Engineer: The target is the 2,3-diphosphoglycerate-dependent phosphoglycerate mutase from Mycoplasmatota.

Target sequence: MKIYLLRHAKTKANEEKRYTGKNEIDISEKGISEILEVKKYTNYPENIDLYASSLNRTKQTLEVIYGKNVNIKELLPFLDEINFGDFEGLTYQDLKHNKNYLSWINDHFNITPINGENYQDFKKRVITNFLDYVKTLKSDSLFMTHGGVIRVIMSTLIDESRNFFEWEIPNGLGYVLEYEGGKFIGYEIFQ

Starting minibinder: MEDIRLIIGISDPKGNKIQLIEIDGQYYLATDLDNLSDAIKLTKEEAKKALKLMEKYVEKQLF

Modelled complex:
């Protein structure tokens, strides 16, 4: 059984390199154009069960790929991006002299953004719920989600030897997992 | 002891760290702020290049 993990289309925040977790921001005109270009060279699967996070940008990306009347089988809040708290909407340049931010980037996996989500709690909600949900799947499925979510899935369940940030996840792209006998047995780059 | 100023740091899930620091106008690359015995002194120009590279890493690796 194939499980697609794909990242939503670019937002204006992605273009400007702003942290965007729980904050709602729409996919941009540039993001739409990029997805339409990717469609020319990438075989997005048809007749597949579609899932999204609860954040609008994932649903909007599926609408660009599959059309306005796309049937999204379920919106899954456990696939929501990590909450960056007080860093939401800000860039590295905005934050580079902020002591709390410097502490956080020096130790991402142990320091929590103020008013944000602890990484270990984020990992637990994504991994625990994703494993439980995948066990219920009956057919090939596509999950439109976020960069942090895909990275935690890949680095925890697929290949723990690769650095968390080394997983390349261009907008609209991601990975295809092979799920057999209750286990992930392989993956490939979705390109 | 002079205060250590952390200019920028990065880490991995295993807890390994690379840190660009400044102590009294001097720049260093360090891996452990509590033990500077392996810290590598940088010229001002080397520190600028290291900062640029580490900034690109941080900006490129947004969640």
């Amino acid at each position: 059984m194939k499980i697609y993990l794909l990242r939503h289309a670019k937002t204006k925040a992605n273009e400007e390199k702003r942290y965007t977790g729980k904050n709602e921001i729409d996919i941009s005109e540039k993001g739409i154009s990029e997805i339409l270009e990717v469609k020319k060279y990438t075989n997005y699967p048809e007749n597949i069960d579609l899932y999204a996070s609860s954040l609008n940008r994932t649903k909007q990306t599926l609408e660009v790929i599959y059309g306005k009347n796309v049937n999204i089988k379920e919106l899954l809040p456990f696939l929501d991006e990590i909450n960056f708290g007080d860093f939401e909407g800000l860039t590295y340049q905005d934050l580079k002299h902020n002591k709390n931010y410097l502490s956080w980037i020096n130790d991402h996996f142990n320091i929590t953004p103020i008013n944000g989500e602890n990484y270990q709690d984020f990992k637990k909600r994504v991994i625990t719920n994703f494993l439980d949900y995948v066990k219920t799947l009956k057919s090939d499925s596509l999950f439109m989600t976020h960069g942090g979510v895909i990275r935690v899935i890949m680095s925890t369940l697929i290949d723990e030897s690769r650095n968390f940030f080394e997983w390349e996840i261009p907008n609209g792209l991601g990975y295809v997992l092979e799920y057999e006998g209750g286990k992930f047995i392989g993956y490939e780059i979705f390109q | 002891m002079e205060d250590i100023r952390l200019i920028i740091g990065i880490s991995d899930p295993k807890g390994n760290k690379i840190q660009l620091i400044e102590i009294d106008g001097q720049y260093y690359l360090a891996t452990d702020l509590d033990n500077l015995s392996d810290a590598i002194k940088l010229t001002k120009e080397e520190a600028k290049k290291a900062l640029k590279l580490m900034e690109k890493y941080v900006e490129k690796q947004l969640f």

Analyst: All structures here are computed rather than measured, as is every gain, loss or tie in binding.

Engineer: What happens with the binder's serine 11 to histidine, glutamine 61 to methionine and phenylalanine 63 to tryptophan?

Analyst: Computed binding goes up, and this variant becomes the parent sequence. At the binder's tail, Phe63 only grazed the target, whereas Trp63 nestles among its Ile82, Phe84, Trp104, Tyr119, Phe164 and Phe165, with a backbone hydrogen bond to Arg7. A larger ring plausibly suits this aromatic pocket. Helical Met61 adds packing on target His108, and His11, in the first strand, trades serine's hydrogen bond to the Asn106 backbone for bonds to His108. Individual contributions can't be separated.

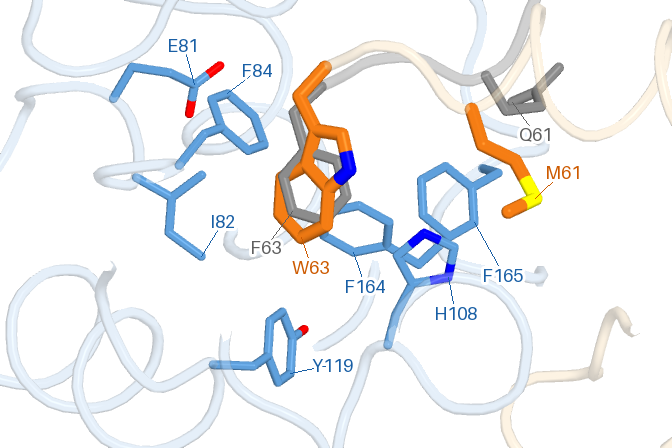
Phenylalanine 63 to tryptophan and glutamine 61 to methionine near target Phe84, His108 and Phe165, with old side chains gray, new ones orange and target residues blue. Each close-up shows one of several predicted models, with close polar atoms joined by dashes; the text counts only contacts that most of the models share.

Engineer: How about glutamate 55 to lysine with leucine 62 to tyrosine, both in the helix?

Analyst: The pair is predicted to weaken binding greatly, so it is dropped. Glu55 hydrogen-bonded to target Tyr92, and Leu62 rested against target Lys17 and Tyr19. The variant cannot be placed reliably, so either the reversed charge or the bulkier ring could be responsible.

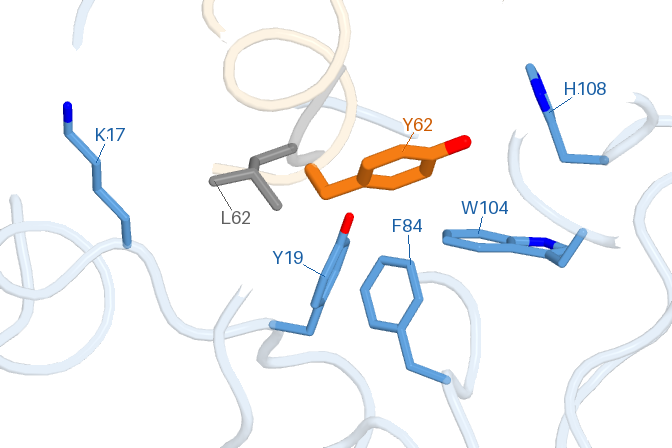
Leucine 62 to tyrosine, with target Lys17, Tyr19, Trp104 and His108.

Engineer: And glycine 9 to histidine, in the first strand?

Analyst: It underperforms in silico and isn't kept. Glycine scarcely reached target Ile105 and Asn106. Histidine packs against Asn106 and hydrogen-bonds to it, but the binder's His11 loses its bonds to His108, and Ile8 leaves Ile105. The ring may be bulky enough to disturb its neighbours.

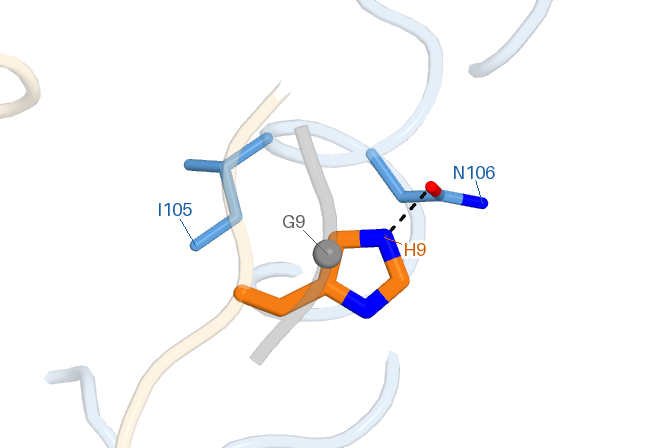
Glycine 9 to histidine beside target Ile105 and Asn106.

Engineer: What about leucine 6 to aspartate with valine 58 to threonine?

Analyst: That is expected to reduce affinity sharply, and the parent sequence stays. Leu6, in the first strand, brushed target Leu102, while helical Val58 packed on Tyr92 and Ile105. No dependable model of the complex emerges. Both mutations put polar groups near a greasy surface, a plausible cost.

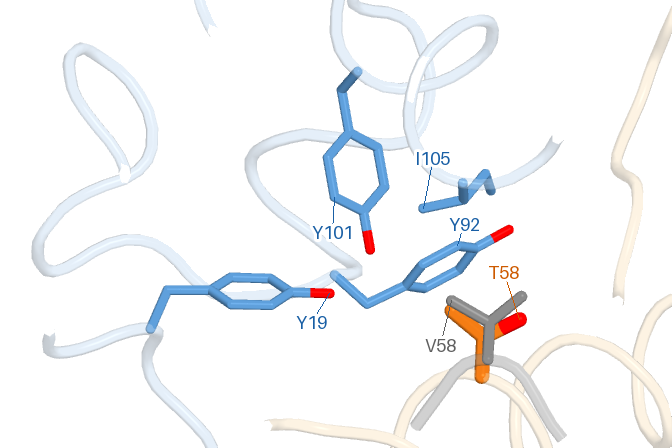
Valine 58 to threonine near target Tyr92, Tyr101 and Ile105.

Engineer: What does leucine 6 to glutamate do alone?

Analyst: Computed binding goes down, so this is set aside. Leucine's light touch on target Leu102 disappears, and glutamate finds no lasting partner. The binder's Ile8 also loses Ile105, and His11 swaps its bonds to His108 for one to the Asn106 backbone. A charge here may unsettle the strand.

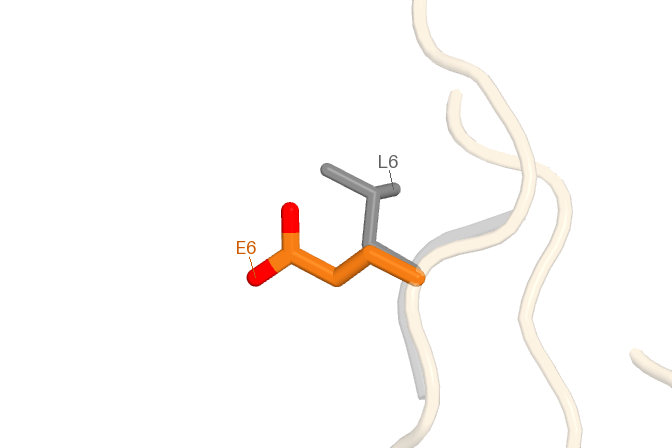
Leucine 6 to glutamate, with the old binder overlaid on the new pose and no target residue near enough to draw.

Engineer: And glycine 9 to alanine?

Analyst: It is predicted to strengthen binding and joins the parent sequence. The new methyl group packs on target Asn106, the binder's Leu6 settles onto Leu102, and its Lys17 hydrogen-bonds to the Asn106 backbone, though Ile8 and His11 give up some contacts. Alanine probably fills a gap too small for histidine, and it also stiffens the backbone.

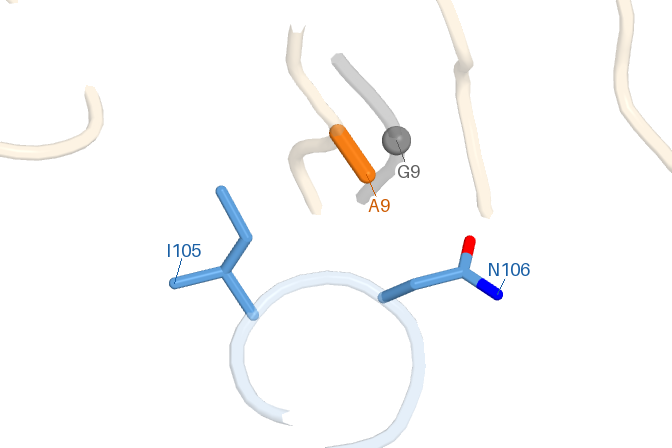
Glycine 9 to alanine next to target Ile105 and Asn106.

Engineer: How does leucine 62 to arginine fare?

Analyst: It is predicted to be harmless but no improvement, so leucine stays. Arginine retains leucine's packing on target Lys17 and Tyr19 and adds hydrogen bonds to Tyr19, Arg151 and the backbone of Lys17 and Arg18. However, the binder's Glu59 loses its salt bridge to target Lys17, which may cancel the gain.

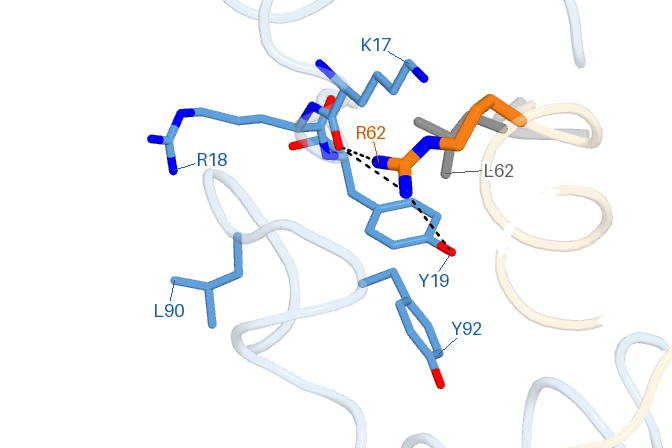
Leucine 62 to arginine beside target Lys17, Arg18 and Tyr19.

Engineer: What about alanine 9 to valine, proline 13 to alanine and leucine 51 to valine together?

Analyst: They underperform badly in silico and are discarded. Val9 reaches target Ile105 as well as Asn106. In the loop, Ala13 still touches Glu166 but lacks proline's backbone bond to Asn163. In the helix, Val51 loses leucine's faint contact with Tyr92, and the binder's Val58 packing and Glu55 hydrogen bond there go too. A weaker hold on that tyrosine may matter, but no mutation is isolated.

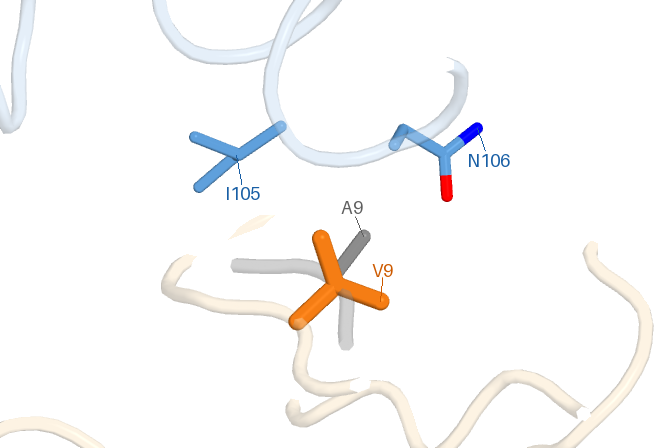
Alanine 9 to valine against target Ile105 and Asn106.

Engineer: And proline 13 to leucine alone?

Analyst: Computed binding is essentially unchanged, and the parent sequence stands. Leucine packs on target Glu166 as proline did, without the backbone bond to Asn163, while the binder's Lys17 gains a salt bridge to Asp107. This loop apparently doesn't require proline.

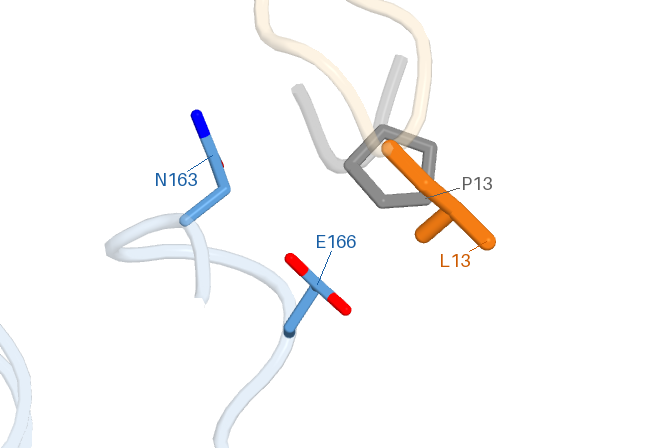
Proline 13 to leucine near target Asn163 and Glu166.

Engineer: What follows from histidine 11 to phenylalanine, lysine 17 to glutamine and glutamine 19 to leucine?

Analyst: The trio is predicted to be very harmful and isn't kept. These residues, on the binder's first and second strands, all hydrogen-bonded to target Asn106. Phenylalanine and leucine side chains cannot do that, and glutamine lacks lysine's charge. Losing that network is a plausible cause, though the model is too uncertain to show new contacts.

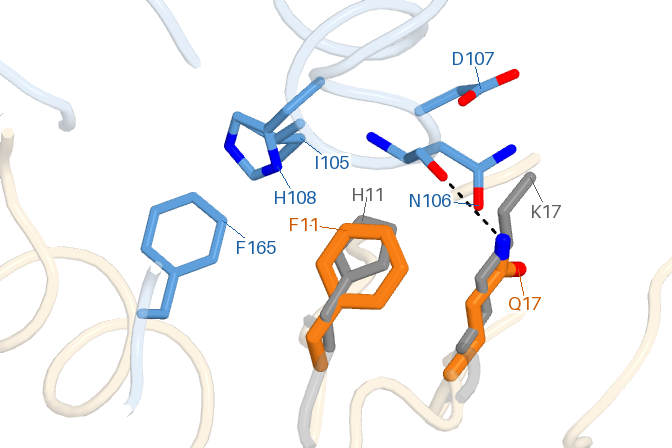
Histidine 11 to phenylalanine and lysine 17 to glutamine near target Asn106, Asp107 and His108.

Engineer: What if asparagine 35 to aspartate accompanies leucine 62 to arginine?

Analyst: Affinity is expected to stay about level, so neither is adopted. Loop position 35 makes no persistent target contact with either side chain. Arg62 again adds hydrogen bonds around target Lys17 and Tyr19, and the binder's Glu59 again loses its salt bridge.

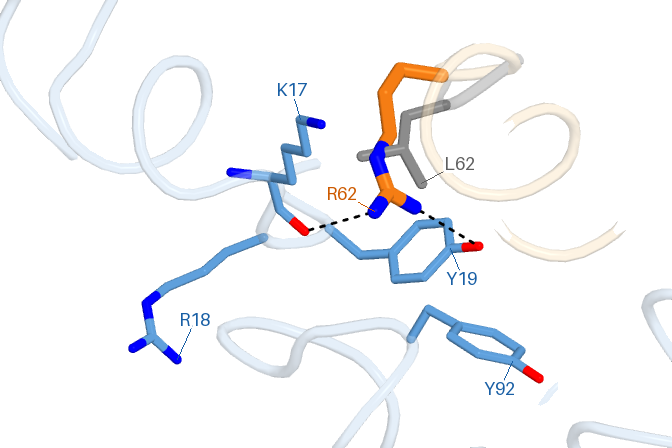
Leucine 62 to arginine, with target Lys17, Arg18, Tyr19 and Tyr92.

Engineer: How about proline 13 to lysine with glutamate 59 to threonine?

Analyst: This variant outperforms in silico and becomes the parent sequence. Lys13 leaves proline's contacts for a salt bridge with target Glu168, a sensible match for this acidic loop, and the binder's Lys14 takes over the backbone bond to Asn163. Helical Thr59 gives up glutamate's salt bridge but packs on target Lys17 and Tyr19. The binder's Leu62 now lies against His108 and Phe165. Either mutation could account for the gain.

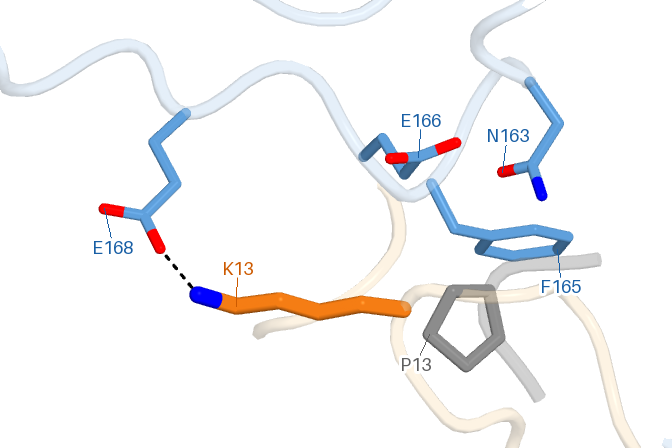
Proline 13 to lysine near target Asn163, Glu166 and Glu168.

Engineer: And leucine 6 to phenylalanine with glutamate 55 to aspartate?

Analyst: Computed binding goes down steeply, so both are dropped. Leu6 packed on target Leu102 and Asn106, while Glu55 lay against Tyr92 and hydrogen-bonded to Gln93. The ring might crowd the strand, or the shorter acid might fall short, but there is no trustworthy arrangement to inspect.

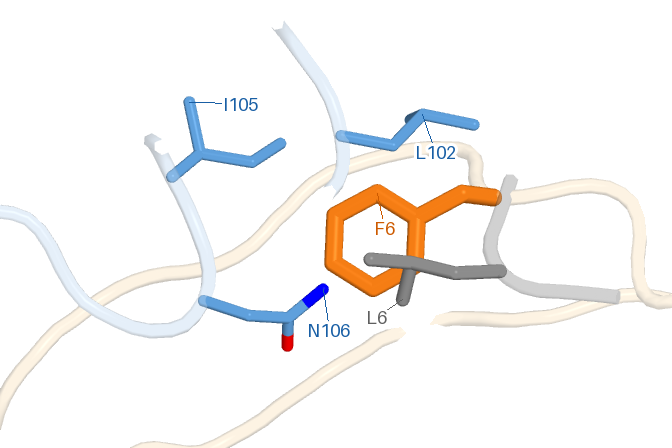
Leucine 6 to phenylalanine near target Leu102, Ile105 and Asn106.

Engineer: What about lysine 49 to isoleucine, leucine 62 to arginine and tryptophan 63 to phenylalanine?

Analyst: They are expected to reduce affinity, and the parent sequence is retained. Helix position 49 has no stable target contact before or after. Arg62 hydrogen-bonds to target His108 but lacks leucine's packing on Phe165. Phe63 stays in the pocket, without tryptophan's Tyr19 contact or backbone bond to Arg7. The smaller ring may fit less well, but it can't be singled out.

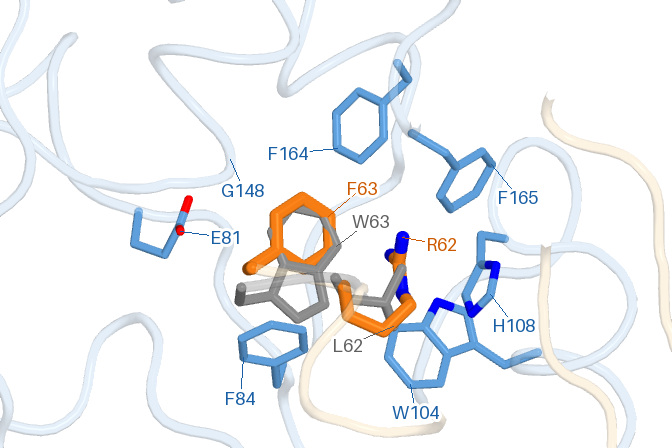
Tryptophan 63 to phenylalanine and leucine 62 to arginine among target Phe84, Trp104, His108 and Phe165.

Engineer: What does leucine 62 to arginine do by itself in this parent sequence?

Analyst: Here it is predicted to weaken binding severely, so leucine remains. Arginine abandons target His108 and Phe165 for Lys17 and Tyr19, and the binder's Lys13 loses its packing on Glu168. The same mutation was neutral earlier, so its cost depends on context, perhaps because leucine now has an aromatic seat to lose. The contacts don't explain why the preceding triple suffered less.

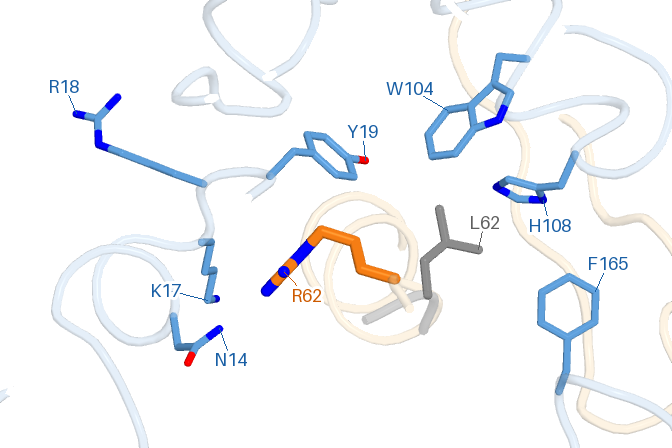
Leucine 62 to arginine, with target Lys17, Tyr19, His108 and Phe165.

Engineer: And isoleucine 8 to valine with leucine 62 to arginine?

Analyst: That underperforms by a wide margin in silico and is not carried forward. Val8, in the first strand, packs on target Tyr92 as isoleucine did. Arg62 again leaves His108 and Phe165 to hydrogen-bond around target Lys17 and Tyr19, while the binder's Ile7 and Lys14 lose backbone bonds to Tyr92 and Asn163. Arginine alone brought a large predicted loss, so valine's role is unclear.

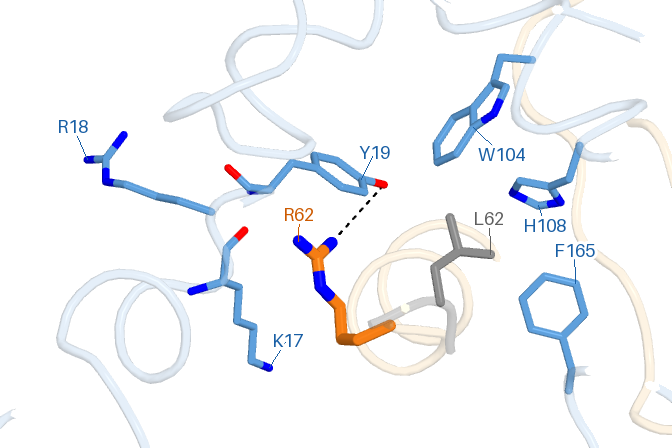
Leucine 62 to arginine near target Lys17, Arg18, Tyr19 and Phe165.

Engineer: What about lysine 14 to valine, in the loop?

Analyst: It is predicted to be harmful, so lysine stays. The backbone bond to target Asn163 survives, but the binder's Lys13 stops packing on Glu168, and Trp63 loses Arg7 and Tyr19. Removing positive charge near an acidic loop may hurt, though why the tail changes is unclear.

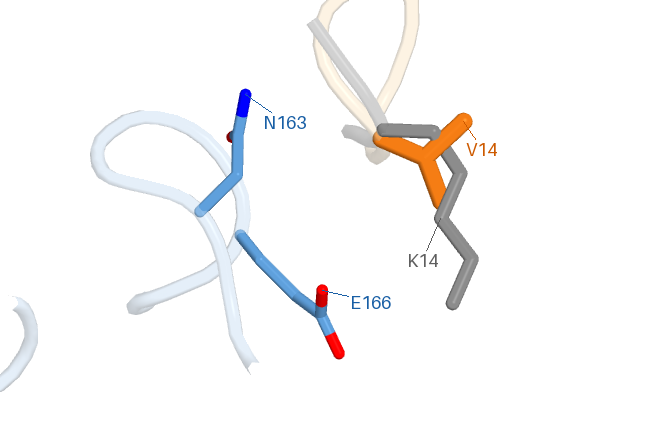
Lysine 14 to valine beside target Asn163 and Glu166.

Engineer: Which design comes out best overall?

Analyst: The one carrying Ala9, His11, Lys13, Thr59, Met61 and Trp63. It far outperforms the starting design in silico, with a confidently modelled interface.

Best sequence: MEDIRLIIAIHDKKGNKIQLIEIDGQYYLATDLDNLSDAIKLTKEEAKKALKLMEKYVTKMLW

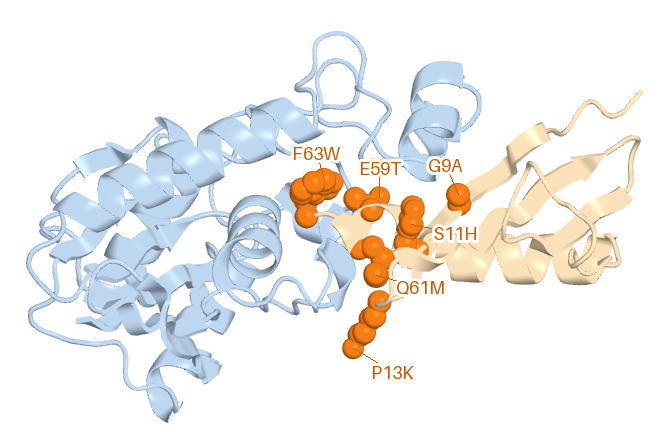
The whole final complex, with the target pale blue, the binder pale orange and side chains that differ from the start as orange spheres.

Engineer: So what does this target want from a binder?

Analyst: The predictions favor a large aromatic residue at position 63, in the pocket lined by target Phe84, Trp104 and Phe164, although tryptophan was never assessed alone. Beside it, they prefer leucine at 62, against target His108 and Phe165. Around target Tyr92, Leu102 and Ile105, they favor aliphatic side chains at binder positions 6, 8, 51 and 58, with Glu55 reaching target Gln93.

Target Asn106 appears to want a small alanine at 9 and hydrogen bonds from the binder's Lys17 and Gln19. Lysines at 13 and 14 seem to suit the acidic loop around target Glu166 and Glu168.

The predictions argue against an acid at 6, a bulky ring at 9, valine at 14, and arginine at 62 once Lys13 and Thr59 are present. They also disfavor stripping the polar groups around target Asn106, though extra hydrogen bonds alone did not guarantee better computed binding.